# Designing a minibinder for a Panaeolus cyanescens ricin B lectin domain-containing protein

Target sequence: MSGPAPGNYRLQNYQSQWTLTTKTSQGGVSQPGDVVKTEKGADRAFPEESKFIVSVGVGGQYSFRNLNTKMYIGSGTDKDGNPAAVWTTSAQFWDVDPIGPGYWAISMPGAANSFWYDSSVGGNPWSEVLLQANKNLVQYYWYFVAA

Starting binder: MLSAREQLEAIYARAQRLLRRARGDGDRYERLRKLLRNVRGALESNEADVIEGAVNQAKKNEDLKA

Predicted complex (target, then binder):
């Protein structure tokens, strides 16, 4: 088992320091099919909406389920057709590979080009989690912080 | 139209063939092994939702398209 122990976590992007959440200052709680987002300070502003049940299942691979909404994170597209992490009603599983102390890369099983990537563009306090080729950039790495 | 299970069985067979041919490409070999673990596990679960999720992800796998 290469990833963190199963348990409850908040997931924080290494580069942006923003926290994965079902709710942002953009408003509303995410619905199935919506793109997964990060937001600066969501661990404090939306404490229940940023907690995840992280479990090991199929193939020794990981599912991520939001504790508040019970939705899972799966693969899909954003409104522009870009590959993205999206909310789903049923589990999808991910490879979680160690990069350094307390942080990992997350990707579709056996994928070369589908790593969780925090797009963290300027202007907004929130950003979309896209699925892109890992270029050994810190935007692809995630801290699993015990929650 | 093929069921999600039938689609995943076809993906499994294709990935196995590609794995045998990937012996000289260590990175691709390891990626295909990880894909096969997920696909086999999903088929063995006998849970429709899990199988559907595995199909959704596998269809996006670049090694299967090449």
């Amino acid at each position: 088992m290469s990833g963190p122990a199963p348990g409850n976590y908040r997931l924080q992007n290494y580069q942006s320091q923003w926290t994965l959440t079902t709710k942002t200052s953009q408003g509303g709680v995410s619905q199935p099919g919506d793109v997964v987002k990060t937001e600066k300070g969501a661990d404090r502003a939306f404490p229940e909406e940023s907690k995840f049940i992280v479990s090991v299942g199929v193939g020794g691979q990981y599912s991520f389920r939001n504790l508040n909404t019970k939705m899972y994170i799966g693969s899909g597209t954003d409104k522009d057709g870009n590959p993205a992490a999206v909310w789903t009603t049923s589990a999808q599983f991910w490879d979680v590979d160690p990069i350094g102390p307390g942080y990992w890369a997350i990707s579709m099983p056996g994928a070369a080009n589908s790593f969780w990537y925090d797009s963290s563009v300027g202007g907004n306090p929130w950003s979309e989690v896209l699925l892109q080729a890992n270029k050994n950039l810190v935007q692809y790495y995630w801290y699993f912080v015990a929650a | 139209m093929l069921s999600a299970r039938e689609q995943l069985e076809a993906i499994y067979a294709r990935a196995q063939r590609l794995l045998r041919r990937a012996r000289g490409d260590g990175d691709r070999y390891e990626r295909l092994r990880k894909l096969l673990r997920n696909v086999r596990g999903a088929l063995e679960s006998n849970e429709a939702d899990v199988i559907e999720g595995a199909v959704n992800q596998a269809k996006k796998n670049e090694d299967l398209k090449a």

All structures and binding effects here are computational predictions, not measurements.

## K34R and Q57M

Q: Binder K34, on helix 2, contacts target Q61 and D95 and salt-bridges to D97. Binder Q57, on helix 3, touches target M108 and hydrogen-bonds to F93's backbone. Is this mutant predicted to bind better than the starting design?

A: Yes, it is the better predicted binder and becomes the reference, the design to beat. R34 pairs with both aspartates, while M57 lies against target S75, Q92, F93, W94, M108 and P109. Either the broader charged group or the flexible, nonpolar methionine could be responsible.

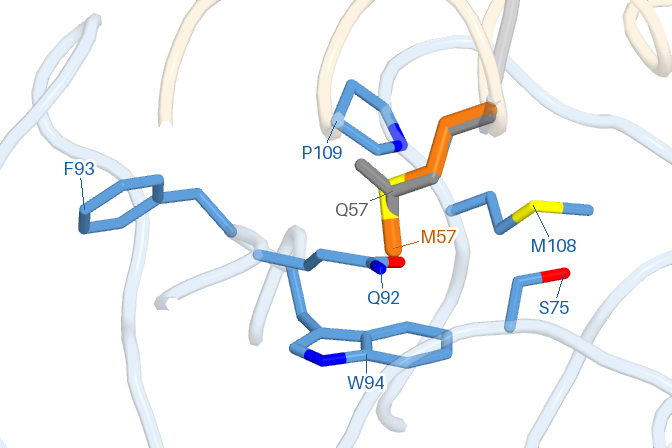
Q57M near target F93, W94 and M108, with the old side chain gray, the new orange and the target blue. Each close-up shows one of several predicted models, with close polar atoms joined by dashes; the text counts only contacts that most of the models share.

## D49N and M57Q

Q: On helix 3, binder D49 touches target S90, and M57 covers the patch around W94. Does this pair improve predicted recognition?

A: No, predicted recognition worsens sharply. N49 still touches S90; Q57 regains its backbone bond but covers less surface. Lost packing may matter in this setting, though neither substitution is isolated.

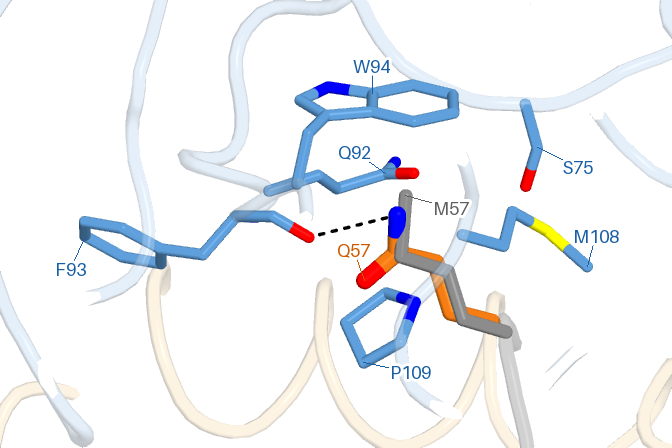
M57Q near target Q92, F93 and M108.

## A42I and N56Q

Q: Binder A42, on helix 2, grazes target V58, while N56, on helix 3, hydrogen-bonds to target Q92 and S75's backbone. What is the computed effect of enlarging both?

A: Strongly unfavourable: no reliable binding arrangement emerges. The larger side chains may not fit.

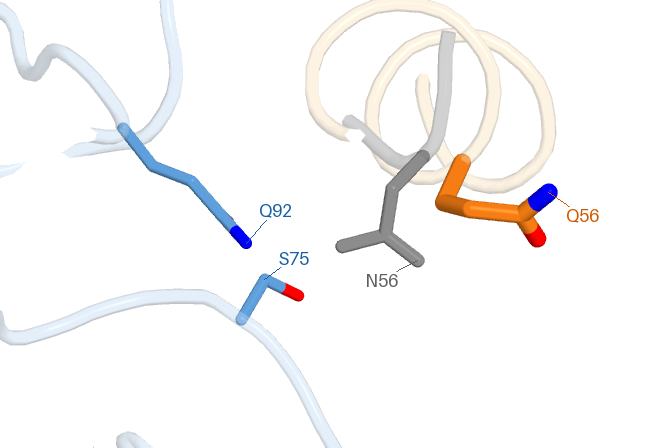
N56Q overlaid on the reference pose, near target S75 and Q92.

## L35Y and V50I

Q: Binder L35, on helix 2, brushes target P109 and G110; V50, on helix 3, rests against target F93. Could you check whether this mutant is a better predicted binder?

A: No, it is far poorer in the model, with no dependable placement. Added bulk could crowd the interface or the binder's own helices.

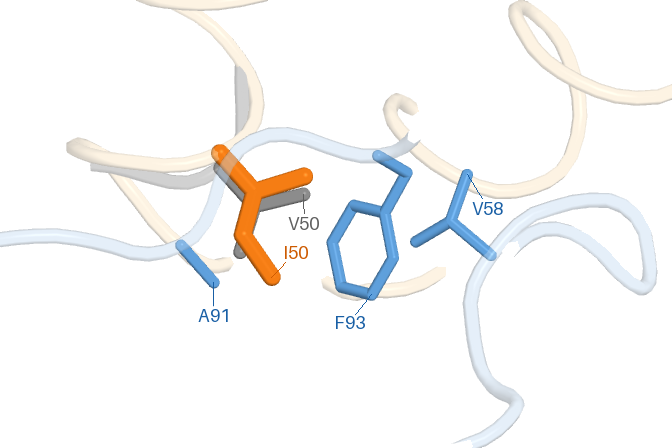
V50I overlaid on the reference pose, near target V58, A91 and F93.

## R31Q and L35I

Q: Binder R31, on helix 2, lies against target G110 and A112, near L35's light contact. Do these substitutions improve modelled recognition?

A: No, modelled recognition falls steeply, and the docking is uncertain. Glutamine may lack arginine's reach, or branched isoleucine may suit the helix less.

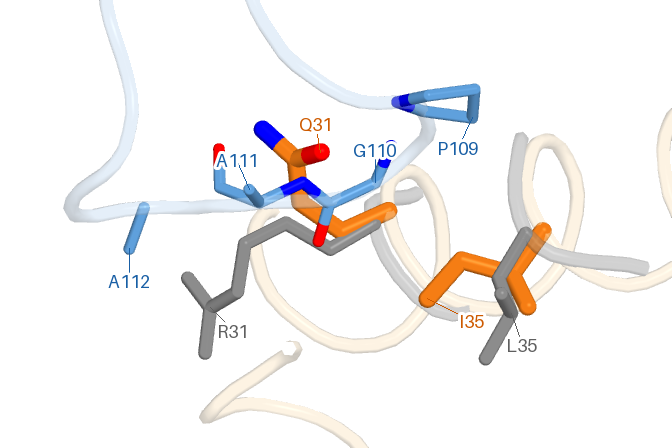
R31Q and L35I overlaid on the reference pose, near target P109 through A112.

## R34L, G41M and V50S

Q: Binder R34 pairs with target D95 and D97, G41 on helix 2 skims target V58 and G59, and V50 meets target F93. How would you characterise the predicted effect?

A: Very unfavourable, and the binder docks differently. L34 grazes target N82, L130 and Q132, M41 meets target W126 through E128, and S50 hydrogen-bonds to target G123's backbone. Losing charge pairing and nonpolar packing plausibly undermines the original site.

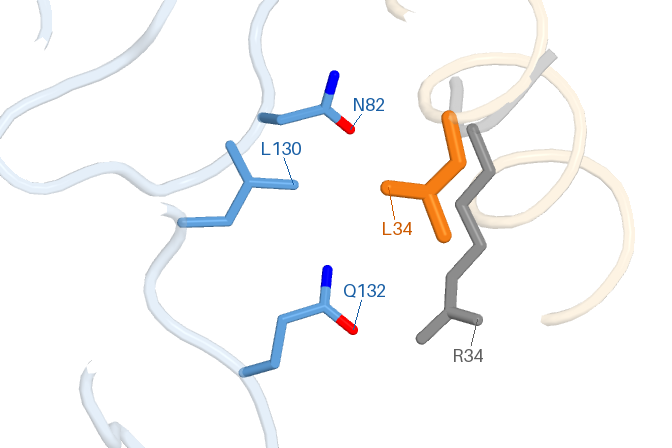
R34L near target N82, L130 and Q132, with the reference overlaid on the mutant's pose.

## R34N, R37L and M57Y

Q: Binder R34 holds the target's aspartates, R37 on helix 2 hydrogen-bonds to target G59's backbone, and M57 covers target W94. Is this version expected to beat the reference?

A: No, it is predicted to be much poorer and lacks a credible pose. Asparagine cannot form salt bridges, nor leucine side-chain hydrogen bonds, which may contribute.

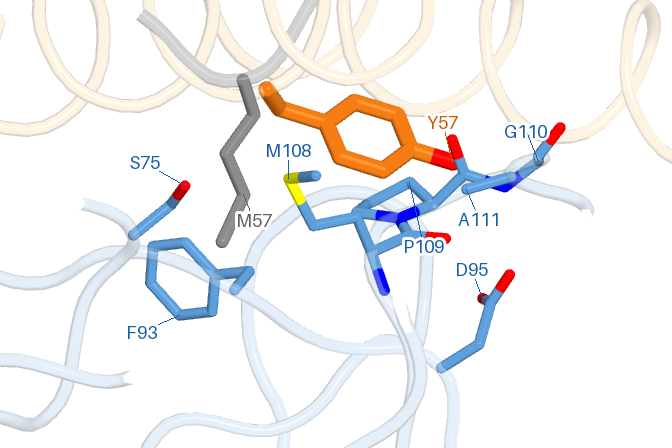
M57Y overlaid on the reference pose, near target F93, M108 and P109.

## M57Y and K60Y

Q: Binder M57 and K60, neighbours on helix 3, both touch target M108, and K60 hydrogen-bonds to target S75. Do two tyrosines improve computed recognition?

A: No, computed recognition is far worse, with no trustworthy complex. Two adjacent rings may be hard to accommodate.

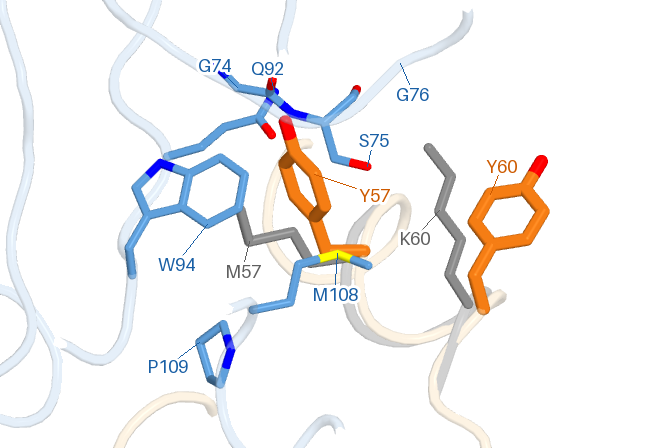
M57Y and K60Y overlaid on the reference pose, near target S75, W94 and M108.

## R34E, R37Y and N56L

Q: Binder R34 pairs with target D95 and D97, while R37 and N56 bond to the target's backbone at G59 and S75. What happens to predicted binding?

A: Predicted binding suffers badly, and placement is unresolved. Glutamate would probably repel the aspartates, although the other substitutions could also hurt.

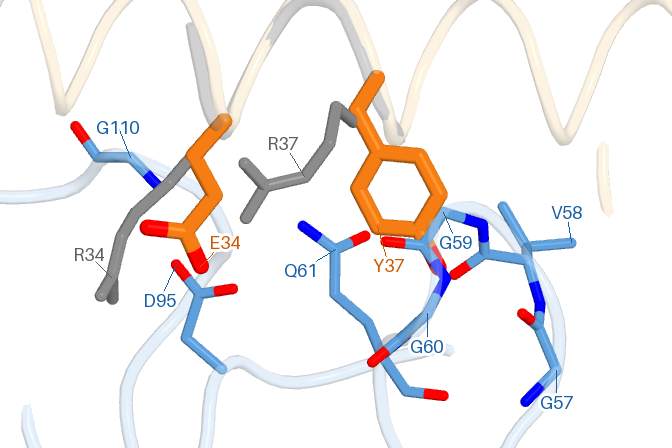
R34E and R37Y overlaid on the reference pose, near target G59, Q61 and D95.

## R31F and M57H

Q: Binder R31 rests on target G110 and A112, and M57 on the W94 patch. Is this mutant a better binder in the model?

A: No, the model finds it far poorer, without a convincing pose. Rigid rings may follow these surfaces less well than flexible chains.

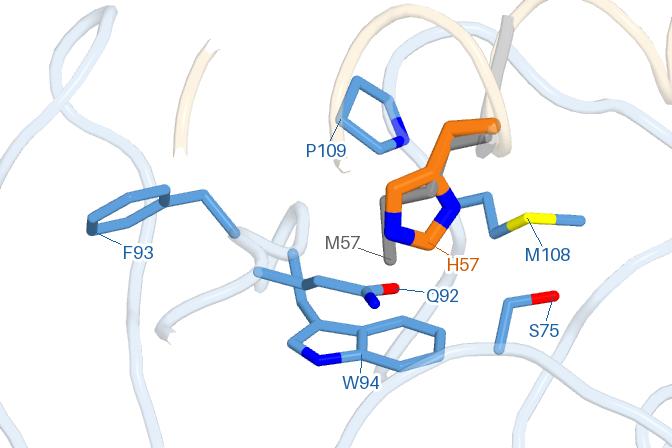
M57H overlaid on the reference pose, near target F93, W94 and M108.

## M57Y and K60L

Q: Binder M57 and K60 each contact target S75 and M108. Does this combination improve predicted recognition?

A: No, predicted recognition drops greatly. Y57 bonds to target F93's backbone but misses S75 and W94; L60 retains only M108. Binder N56 loses both hydrogen bonds and E62 leaves target N113, suggesting a disturbed fit around helix 3.

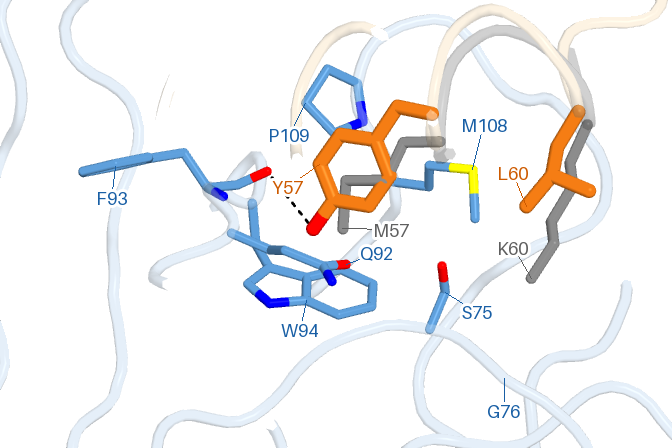
M57Y and K60L near target S75, F93 and M108.

## M57I and E62D

Q: Binder M57 spans the W94 patch, and loop residue E62 hydrogen-bonds to target N113. What is the modelled effect here?

A: Markedly unfavourable, with no secure docking. Both replacements are shorter and may fail to reach their partners.

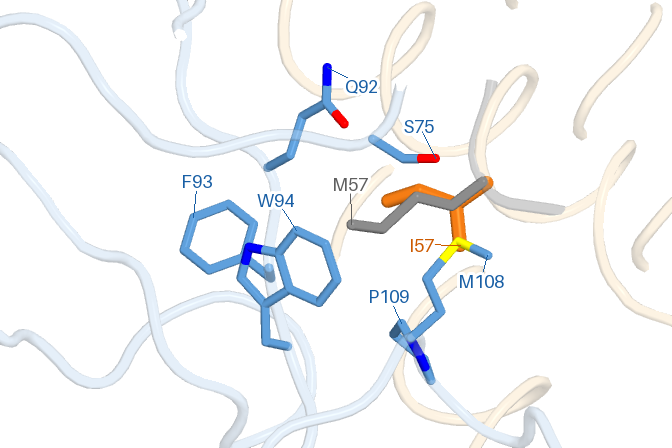
M57I overlaid on the reference pose, near target F93, W94 and M108.

## N38Q and V50N

Q: Binder N38, on helix 2, hydrogen-bonds to target Q61 and touches P109; V50 contacts target F93. Is this mutant predicted to outperform the reference?

A: No, its predicted binding is much weaker and its position uncertain. A longer amide may misalign with Q61, and polar asparagine may suit F93's ring poorly.

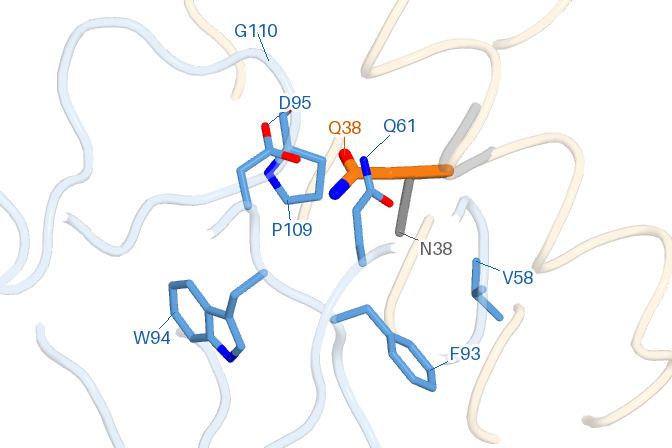
N38Q overlaid on the reference pose, near target Q61 and P109.

## R31L and E62Q

Q: Binder R31 touches target G110 and A112, while E62 bonds to target N113. Do these uncharged replacements improve computed recognition?

A: No, computed recognition worsens. L31 adds target A111, and binder R37 gains a salt bridge to target D95, but Q62 has no lasting contact and binder N56 loses its bonds. The losses apparently outweigh the gains.

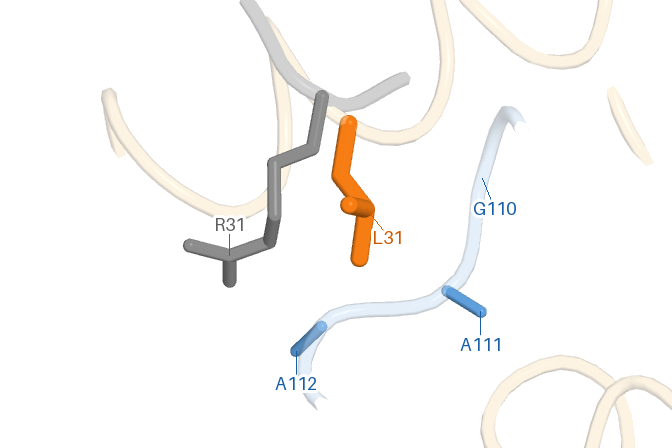
R31L near target G110, A111 and A112.

## K60L and E62I

Q: Binder K60 hydrogen-bonds to target S75, and E62 to target N113. What effect is predicted for nonpolar replacements?

A: A large unfavourable one. L60 packs against target S75, G76 and M108, but I62 disengages and binder N56 loses its bonds. Losing N113 may contribute, despite new backbone bonds elsewhere.

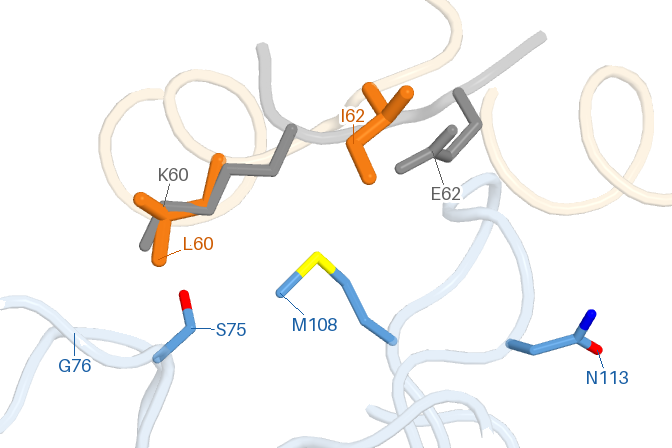
K60L and E62I near target S75, G76, M108 and N113.

## D49N and K60F

Q: Binder D49 touches target S90, while K60 contacts target S75 and M108. Is this version a better predicted binder?

A: Yes, it is predicted to bind better and becomes the reference. N49 makes a backbone-to-backbone bond with target A91, and F60 lies on target S75 and G76, where glycine may leave room for a flat ring. Binder R31 and N38 gain bonds to the target's backbone, while M57 loses some packing. D49N also appeared in a losing mutant, so credit remains uncertain.

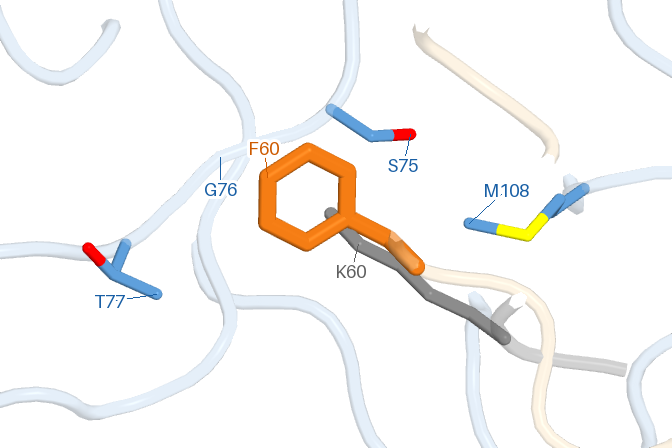
K60F near target S75, G76, T77 and M108.

## Y12L, M57Q and D63A

Q: Binder Y12, on helix 1, has no lasting target contact. M57 now packs on target Q92 and M108, and loop residue D63 on target G110. Does this trio improve modelled recognition?

A: Yes, modelled recognition improves, and all three are kept. Q57 preserves that packing and bonds to target F93's backbone, L12 makes no steady contact, and A63 only grazes G110. The bonds just gained by R31 and N38 disappear, so contacts alone leave the improvement unexplained. With F60 present, methionine may have had less to offer.

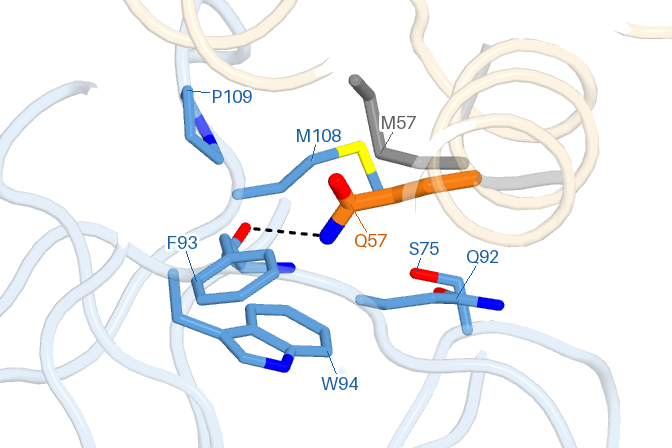
M57Q near target Q92, F93 and M108.

## What this target wants

The last mutant is the best overall, predicted to bind far better than the start, with a confidently modelled interface. It carries Y12L, K34R, D49N, K60F and D63A, with position 57 back to glutamine.

Final binder: MLSAREQLEAILARAQRLLRRARGDGDRYERLRRLLRNVRGALESNEANVIEGAVNQAKFNEALKA

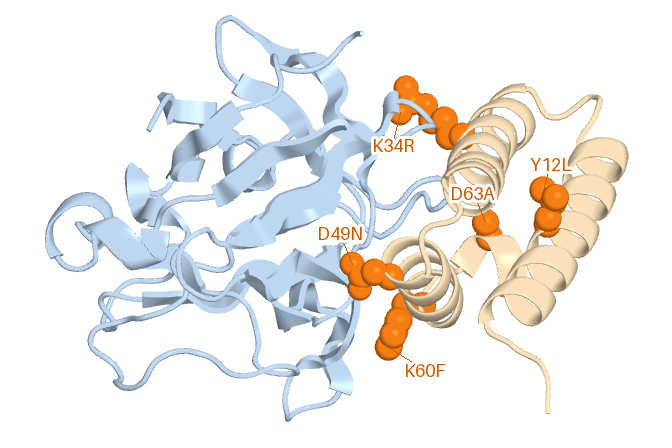
The final complex, with the target pale blue, the binder pale orange and side chains differing from the start as orange spheres.

On binder helix 2, the predictions favor arginine at 34 facing target D95 and D97, N38 bonding to target Q61, and R31 and R37 lying along the target's loops at G110 and G59.

On helix 3, they favor N49 beside target S90, a small nonpolar V50 against target F93, and phenylalanine at 60 over target S75 and G76. Position 57 suits a flexible, unbranched side chain: methionine alongside K60, or glutamine in the final setting. In the following loop, they favor keeping E62 beside target N113.

The predictions discourage neutral or acidic residues at binder position 34, rings or isoleucine at 57, leucine at 60, and replacing R31, V50, N56 or E62. Every substitution was tested alongside others, so these preferences are inferences from combinations.